# Side-chain changes in a minibinder against a Clostridium NUDIX hydrolase

The target was a NUDIX hydrolase from Clostridium.

Target sequence: MIKFEENGVVFNLRTAGIIIEDGYVFLERKESDDFWSIPGGRTEFMEETYDTVIREYKEELNAIVKPIRQVYLTEDFFVYEKSQYHEIGFYYLTELVSREFADKNKTYIGKEGREDLIYKWFNLELINNIKVYPKFLEEGLLNIPDKIEKIIQK

Starting binder sequence: GMEKLISALVDFIIEAAKRNIIKLTEEQKERLRNALEELYKASGGDKKSMKKALLIVIQNPKSKNPVKAEVNIFIGFLDDSEMEKLFEKVFN

Folding the sequences together gives this model.
């Protein structure tokens, strides 16, 4: 995975796959966290970010997905678990191929190491009421761009 | 009556939203109450009919019916387990 730390700052390269169907968005949350995020993970060395989306969905949920196109490139600066983060993010508009995860009324459980991951569908009409990070997603999920848009999130 | 049932539904949904990291505004809580009242009236105006109407809303998340669509905005995040708890707590 592409992660390192220098001078008290953690650098990450993260890639995530945005799935929107029928006005609903697919989000994930660690059971211990108080926020939702787009499913994804750290890109590996020598791995294209397109392949990161496929691998992470397979590893964490055993779901088959198809990334369609990159829609966001982010520079995200935040504090998490008392560490300063500098994160470069790749966001893909993504199609869910595995239909067993398409039921909007179900909660799905995946795994990241020893932690449970909670996956749920949320009506986009409520996106501004859902605690989702990075915050730009409150607007960005409602207005998926035609070409890659660069976001700076502080 | 209707008022007691709707208030119990609103309270349950607000608490379930909090458990799912959703924070409704006061305006949205009023929208929810109004949507549930309209569904209640459209369903036949009794508790049994309202329970059936809520099941239909959840089972048809793409409904173009304005009342059902408005209700679904606020309850569509509830999974099957949460809905079972709603029915047991509010309709029993």
């Amino acid at each position: 995975m592409i992660k390192f730390e220098e001078n008290g700052v953690v650098f990450n390269l993260r890639t995530a796959g945005i799935i929107i169907e029928d006005g609903y968005v697919f989000l994930e949350r660690k059971e211990s966290d108080d926020f939702w995020s787009i499913p994804g993970g750290r890109t590996e060395f020598m791995e294209e970010t397109y392949d990161t989306v496929i691998r992470e969905y397979k590893e964490e949920l055993n779901a088959i997905v198809k990334p369609i196109r990159q829609v966001y490139l982010t520079e995200d600066f935040f504090v998490y678990e008392k560490s300063q983060y500098h994160e470069i993010g790749f966001y893909y508009l993504t199609e869910l191929v595995s239909r067993e995860f398409a039921d909007k009324n179900k909660t799905y459980i995946g795994k990241e190491g020893r932690e449970d991951l909670i996956y749920k569908w949320f009506n986009l009409e409520l996106i501004n009421n859902i605690k989702v990070y990075p915050k730009f997603l409150e607007e960005g999920l409602l207005n998926i761009p035609d070409k890659i848009e660069k976001i700076i999130q502080k | 009556g209707m008022e007691k049932l709707i208030s119990a539904l609103v309270d349950f949904i607000i608490e379930a939203a909090k458990r799912n990291i959703i924070k409704l505004t006061e305006e949205q809580k009023e929208r929810l109450r109004n949507a549930l009242e309209e569904l209640y009236k459209a369903s036949g105006g009794d508790k049994k009919s309202m329970k059936k109407a809520l099941l239909i809303v959840i089972q048809n998340p793409k409904s173009k019916n304005p009342v059902k669509a408005e209700v679904n905005i606020f309850i569509g995040f509830l999974d099957d387990s949460e809905m079972e708890k709603l029915f047991e707590k509010v309709f029993n």

The structures and binding outcomes described here are computed predictions, with no measurements behind them.

## The region around target Asn105

The first mutant carried isoleucine in place of the binder's Leu78, and this was predicted to hurt binding. Both side chains, set in a binder loop, only grazed target Asn105, so the contacts did not explain the loss. Isoleucine branches closer to the backbone and may have suited the loop less well. The starting design remained the incumbent, the best design so far.

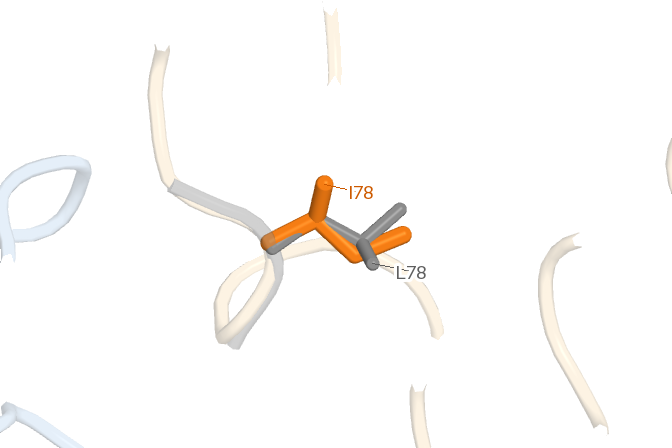
Isoleucine in place of binder Leu78, with the old side chain gray and the new one orange; target residues, blue in close-ups, were too distant to be drawn. Only one of the repeated predictions is pictured each time, with dashes for its possible hydrogen bonds; the text goes by what most predictions agree on, which may be fewer bonds.

With glutamine in place of Ile58 in the binder's third helix, the prediction was for improved binding. Both residues lay against target Asn105 and made a backbone hydrogen bond to it, so no new contact accounted for the gain. A polar amide may simply be a better neighbour for asparagine than a hydrocarbon side chain. This mutant became the incumbent.

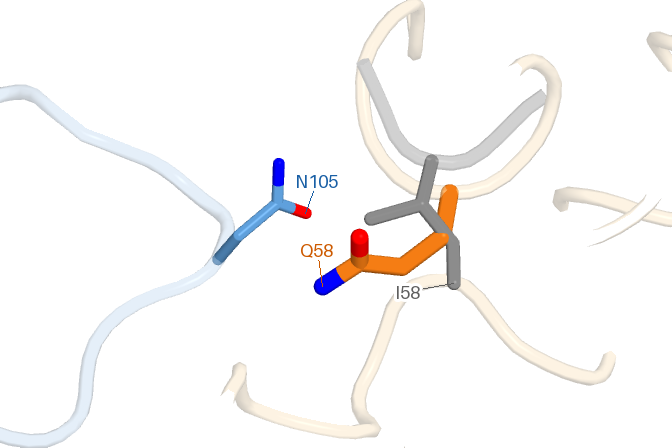
Glutamine in place of binder Ile58, with target Asn105.

## The surface around target Lys120, Phe122 and Leu126

When aspartate in place of Asn20 and tyrosine in place of Phe77 were introduced into the incumbent, predicted binding declined sharply. In the binder's first helix, Asp20 kept the backbone hydrogen bond to target Trp36, exchanged a hydrogen bond to target Lys120 for a salt bridge, and reached target Phe122. The binder's loop residue Tyr77 kept its contacts with target Lys120 and Phe122 and added Leu126, while binder Gly76 gained a backbone hydrogen bond to target Asn105.

These added contacts did not explain the decline. Partly burying a charge or a hydroxyl group could have been costly, but neither change was tested alone. Both were dropped.

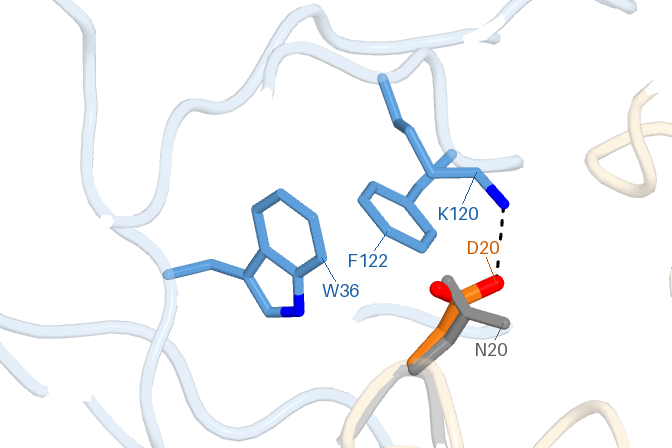
Aspartate in place of binder Asn20, with target Trp36, Lys120 and Phe122.

The next mutant had leucine in place of Phe74 in the binder's fourth helix. It made little difference to predicted binding. Phenylalanine had rested against target Leu126, whereas the smaller leucine hardly reached it, which suggested that this contact contributed little. The incumbent kept Phe74.

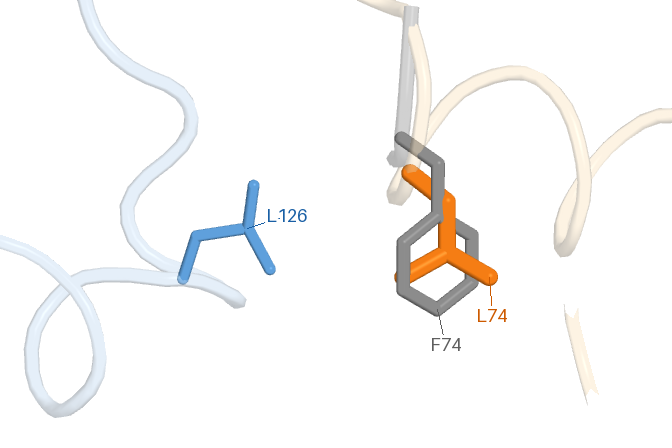
Leucine in place of binder Phe74, with target Leu126.

With isoleucine in place of Leu24 and glutamate in place of Asp79, both in binder loops, binding was predicted to be severely compromised. Binder position 24 stayed in marginal contact with target Leu126 and Asn129. Binder Asp79 had lain against target Lys106 and hydrogen-bonded to target Thr107, and glutamate kept neither interaction. The backbone hydrogen bond from binder Asp80 to target Asn105 and the salt bridge from binder Glu82 to target Lys120 also disappeared, although binder Gly76 gained a backbone hydrogen bond to Asn105. The longer acid probably fitted this site poorly, but an effect of Ile24 could not be excluded. Neither change was kept.

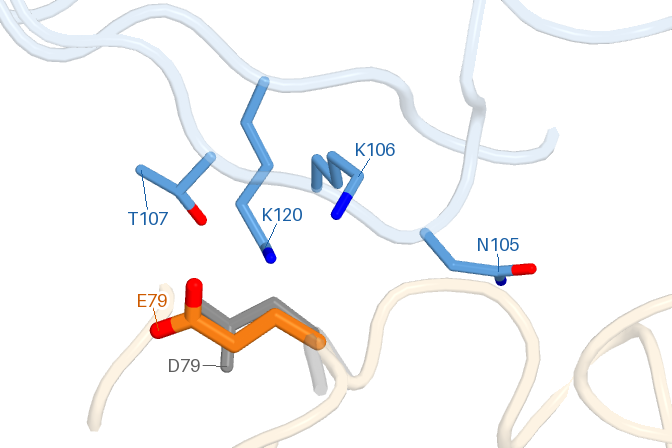
Glutamate in place of binder Asp79, with target Asn105, Lys106, Thr107 and Lys120.

## The target's Trp36 loop and Phe122 strand

When leucine was introduced in place of the incumbent's loop residue Ile21, predicted binding improved. Isoleucine had contacted target Arg29, Asp34, Trp36 and Lys131. Leucine settled against the consecutive target residues Asp34, Phe35 and Trp36 and preserved the backbone-to-backbone hydrogen bond with Lys131. Elsewhere, binder Pro61 gained contact with target Lys104. Moving the side-chain branch outward may have given a better fit to this partly aromatic target loop. Leu21 joined Gln58 in the incumbent.

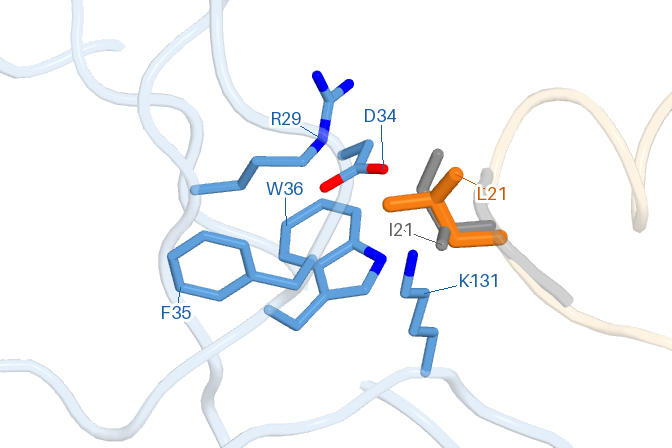
Leucine in place of binder Ile21, with target Arg29, Asp34, Phe35, Trp36 and Lys131.

Another mutant combined histidine in place of Gln28, in the binder's second helix, with leucine in place of Phe77. The pair was predicted to hurt binding badly. Binder His28 lay against target Leu126 and Asn129 but lacked glutamine's hydrogen bond to Asn129. Binder Leu77 kept the backbone hydrogen bond to target Lys120 but shifted from target Phe122 to Leu126. Binder Pro61 also lost target Tyr24 and Lys104, binder Phe74 lost target Leu126, and binder Asp80 came near the like charge of target Asp103. This wide disturbance could not be assigned to either change alone, and both were discarded.

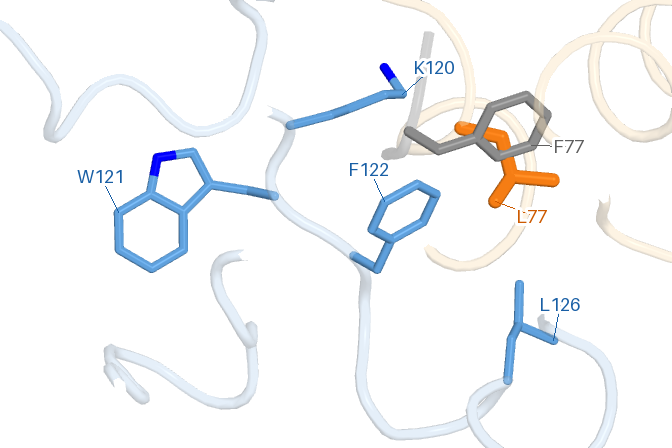
Leucine in place of binder Phe77, with target Lys120, Trp121, Phe122 and Leu126.

With phenylalanine in place of Leu21 and asparagine in place of Asp80, the binder's predicted affinity was essentially untouched. Binder Phe21 contacted target Arg29 and Asp34, giving up Phe35 and Trp36. In the binder's fifth helix, Asn80 lacked the salt bridge that aspartate had made to target Lys106. Both positions kept their backbone hydrogen bonds, to target Lys131 and Asn105 respectively, which may explain the tolerance, although opposing effects could also have cancelled. The incumbent stood.

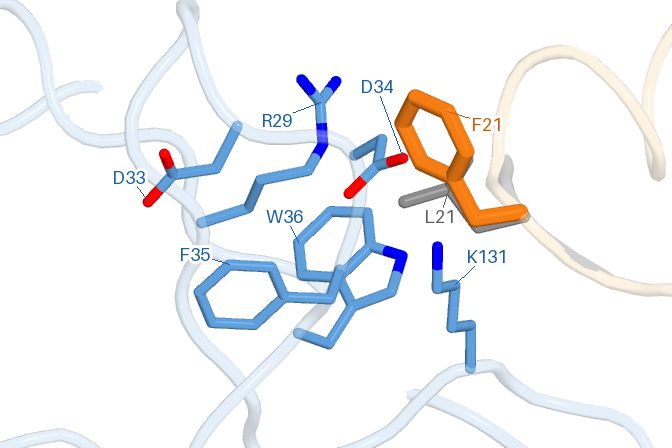
Phenylalanine in place of binder Leu21, with target Arg29, Asp33, Asp34, Phe35, Trp36 and Lys131.

## The binder's helices and the target's Asp103 to Lys106 loop

When valine was introduced in place of Ile14 in the incumbent's first helix, predicted binding held steady. Neither residue made a lasting contact with the target, and the loss of one carbon appeared to be tolerated. The change was not carried forward.

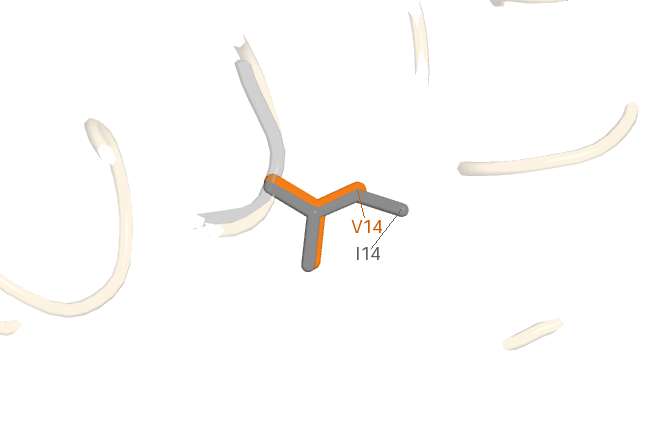
Valine in place of binder Ile14, with no target residue close enough to be drawn.

Leucine in place of binder Gln58 was then paired with leucine in place of binder Phe77. This greatly weakened predicted binding. Binder Leu58 only brushed target Asn105, and binder Leu77 again left target Phe122 for Leu126. Binder Pro61 lost target Tyr24 and Lys104, and binder Asn72 lost its hydrogen bond to Tyr24.

Both Leu77 mutants thus showed the same side-chain shift and the same losses at Pro61. This suggested that the ring of Phe77 helped seat the binder, although each mutant carried a second change. The incumbent retained Gln58 and Phe77.

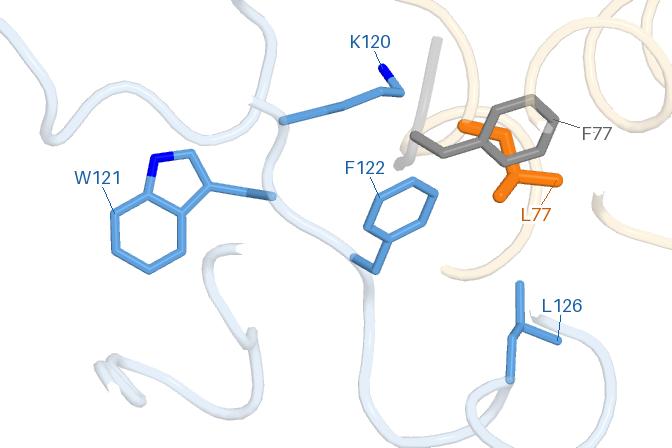
Leucine in place of binder Phe77, shown with target Lys120, Trp121, Phe122 and Leu126.

With histidine in place of binder Asp80, binding was expected to stay about the same. Histidine gave up the salt bridge to target Lys106, but it hydrogen-bonded to target Asp103 and lay against target Asn105, with which it kept the backbone hydrogen bond. Binder Gly76 also gained a backbone hydrogen bond to Asn105. Together with the asparagine mutant, this suggested that position 80 did not need a negative charge. The incumbent kept Asp80.

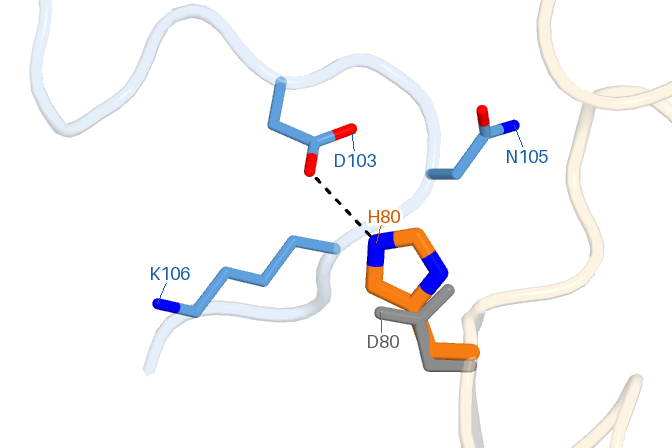
Histidine in place of binder Asp80, with target Asp103, Asn105 and Lys106.

When glutamate in place of Ile56 and aspartate in place of Glu82 were introduced into the incumbent, predicted binding improved. Position 56, in the binder's third helix, had no persistent target contact before or after. In the fifth helix, the shorter Asp82 lost the salt bridge to target Lys120, and binder Asp80 lost its backbone hydrogen bond with target Asn105. The contacts therefore did not explain the gain. An effect on the binder's own fold or overall charge was possible, but neither change could be credited separately. Both entered the incumbent.

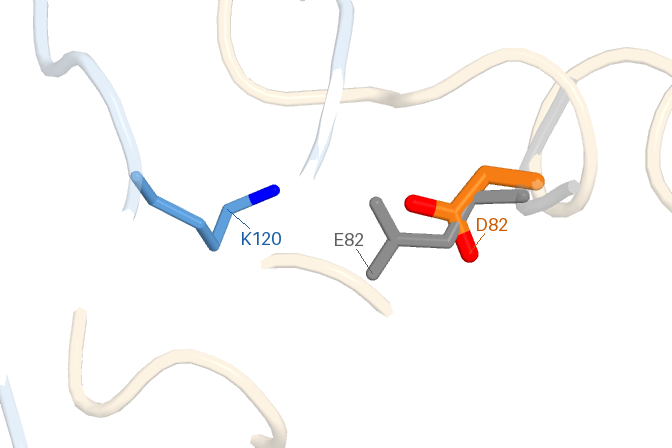
Aspartate in place of binder Glu82, with target Lys120.

Valine in place of binder Ile14 was tested again in this new background. It did not appreciably change predicted binding. The position still formed no stable contact with the target, and Ile14 was retained.

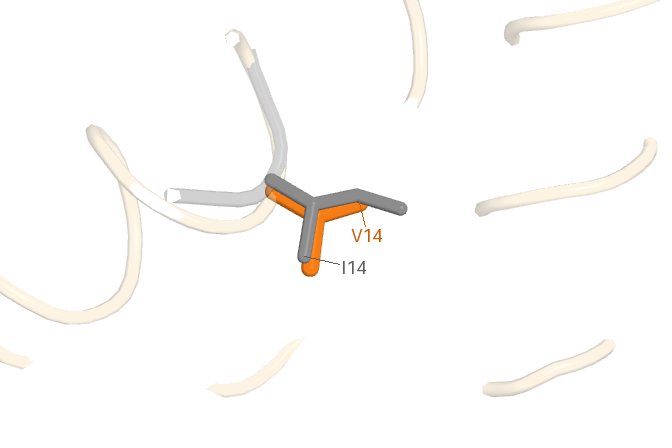
Valine in place of binder Ile14, with no target residue near enough to appear.

## The surface from target Tyr24 to Leu126

With valine in place of Gln59 in the binder's third helix and leucine in place of its loop residue Gly76, binding was predicted to be compromised. Binder position 59 only skimmed target Asn105 in either form. Binder Leu76 pressed against target Tyr24, Lys104 and Asn105, which glycine had scarcely reached. Backbone hydrogen bonds appeared from binder Gln58 to target Asn105 and from binder Pro61 to target Tyr24, as did a salt bridge from binder Asp80 to target Lys106.

However, binder Phe77 lost contact with target Phe122. New bulk at position 76 may have displaced the neighbouring ring, although the two changes were not separated. Neither was kept.

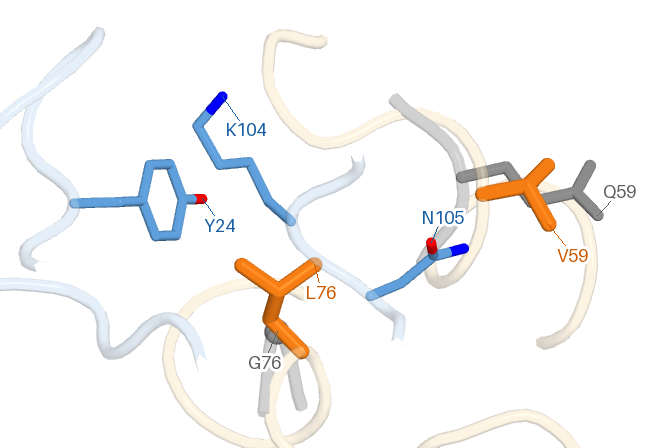
Leucine in place of binder Gly76 and valine in place of binder Gln59, with target Tyr24, Lys104 and Asn105.

When tryptophan was introduced in place of the incumbent's Phe74, predicted binding declined. The larger ring still rested on target Leu126, and binder Gln58 gained a backbone hydrogen bond to target Asn105, but binder Phe77 again parted from target Phe122. Since the smaller leucine had been tolerated at position 74, crowding was a plausible cause. Phe74 stayed.

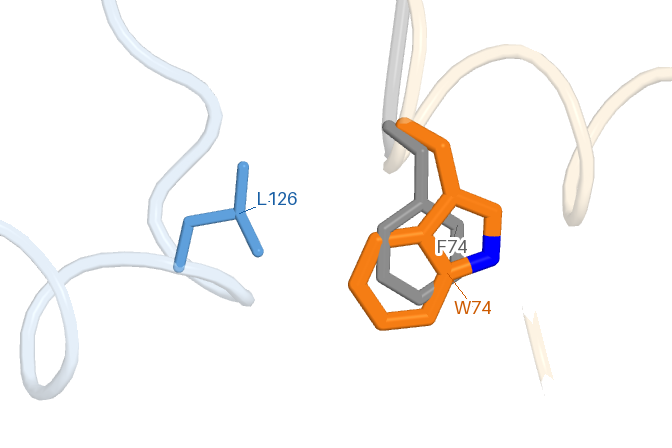
Tryptophan in place of binder Phe74, with target Leu126.

## The binder's fifth and third helices

A further mutant had leucine in place of Phe91 in the binder's fifth helix. It left predicted binding much as it was. Neither side chain engaged the target consistently, and a hydrogen bond that appeared between binder Gln58 and target Asn105 brought no evident benefit. The change was not adopted.

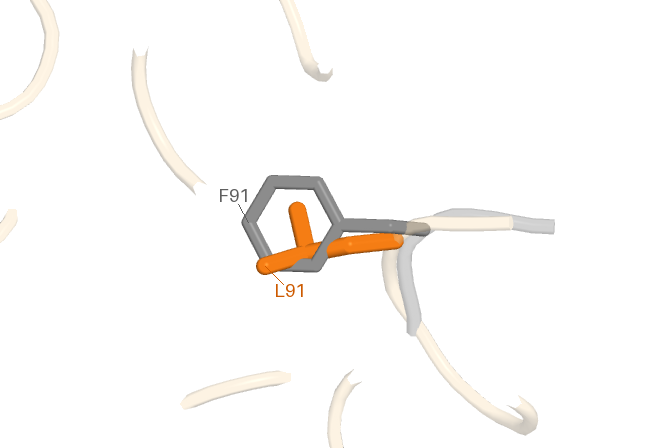
Leucine in place of binder Phe91, with no target residue close enough to be drawn.

With alanine in place of Ser49 in the binder's third helix, modelled binding was practically untouched. Alanine generally favors helices more than serine does, but neither residue held a contact with the target. The incumbent kept Ser49.

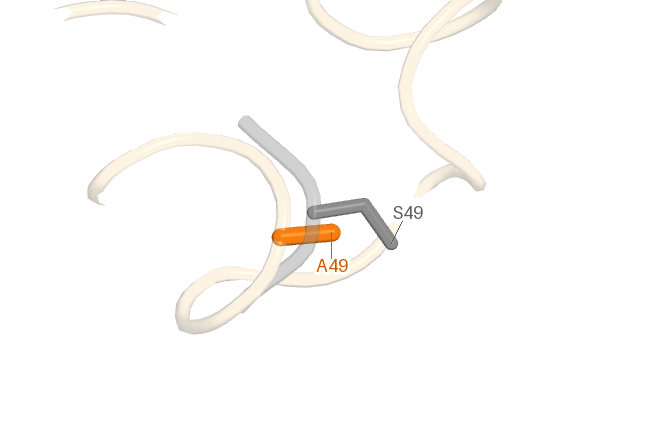
Alanine in place of binder Ser49, with no target residue near enough to be shown.

## The whole interface

The best design carried leucine in place of Ile21, glutamate in place of Ile56, glutamine in place of Ile58 and aspartate in place of Glu82. It was predicted to bind far better than the starting design, and its interface was modelled with confidence.

Final binder sequence: GMEKLISALVDFIIEAAKRNLIKLTEEQKERLRNALEELYKASGGDKKSMKKALLEVQQNPKSKNPVKAEVNIFIGFLDDSDMEKLFEKVFN

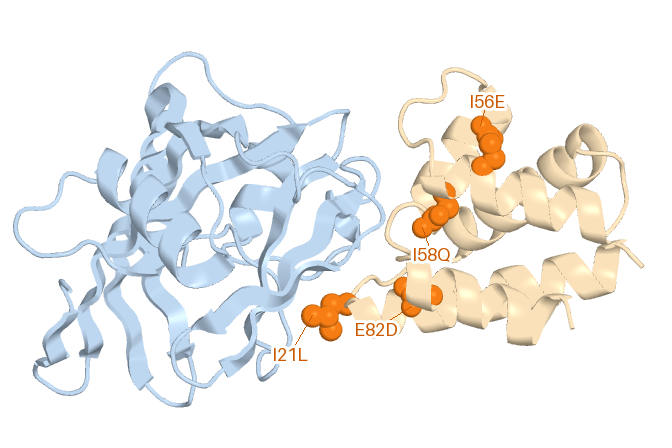
The final complex, with the target pale blue, the binder pale orange and the side chains that differ from the start as orange spheres.

On one side of the interface, the predictions favored a hydrophobic binder loop secured by backbone hydrogen bonds. Leucine was preferred to isoleucine at binder position 21, where it met target Asp34, Phe35 and Trp36, and binder Ile22 covered target Phe122, Asn129 and Ile130. Backbone hydrogen bonds joined binder Asn20, Leu21 and Lys23 to target Trp36, Lys131 and Asn129 respectively, and binder Gln28 added a hydrogen bond to Asn129.

On the other side, they favored phenylalanine at binder position 77 against target Phe122, a polar glutamine at 58 beside target Asn105, and a short aspartate at 79 bonded to target Thr107. The substitutions at 77 and 79 all came paired with other changes, so those preferences were less certain. Binder position 74 accepted phenylalanine or leucine, and position 80 tolerated other polar residues. Binder Pro61 and Asn72 at target Tyr24, binder Lys62 at target Asp22, and binder Ile73 at target Glu125 and Leu126 completed the interface but, like Ile22 and Lys23, were never varied.

The predictions disfavored tryptophan at binder position 74 and isoleucine at 78, along with the double mutants containing Asp20 with Tyr77, Leu76, Leu77 or Glu79. Every mutant that separated binder position 77 from target Phe122 had weaker predicted binding, even when it gained contacts elsewhere.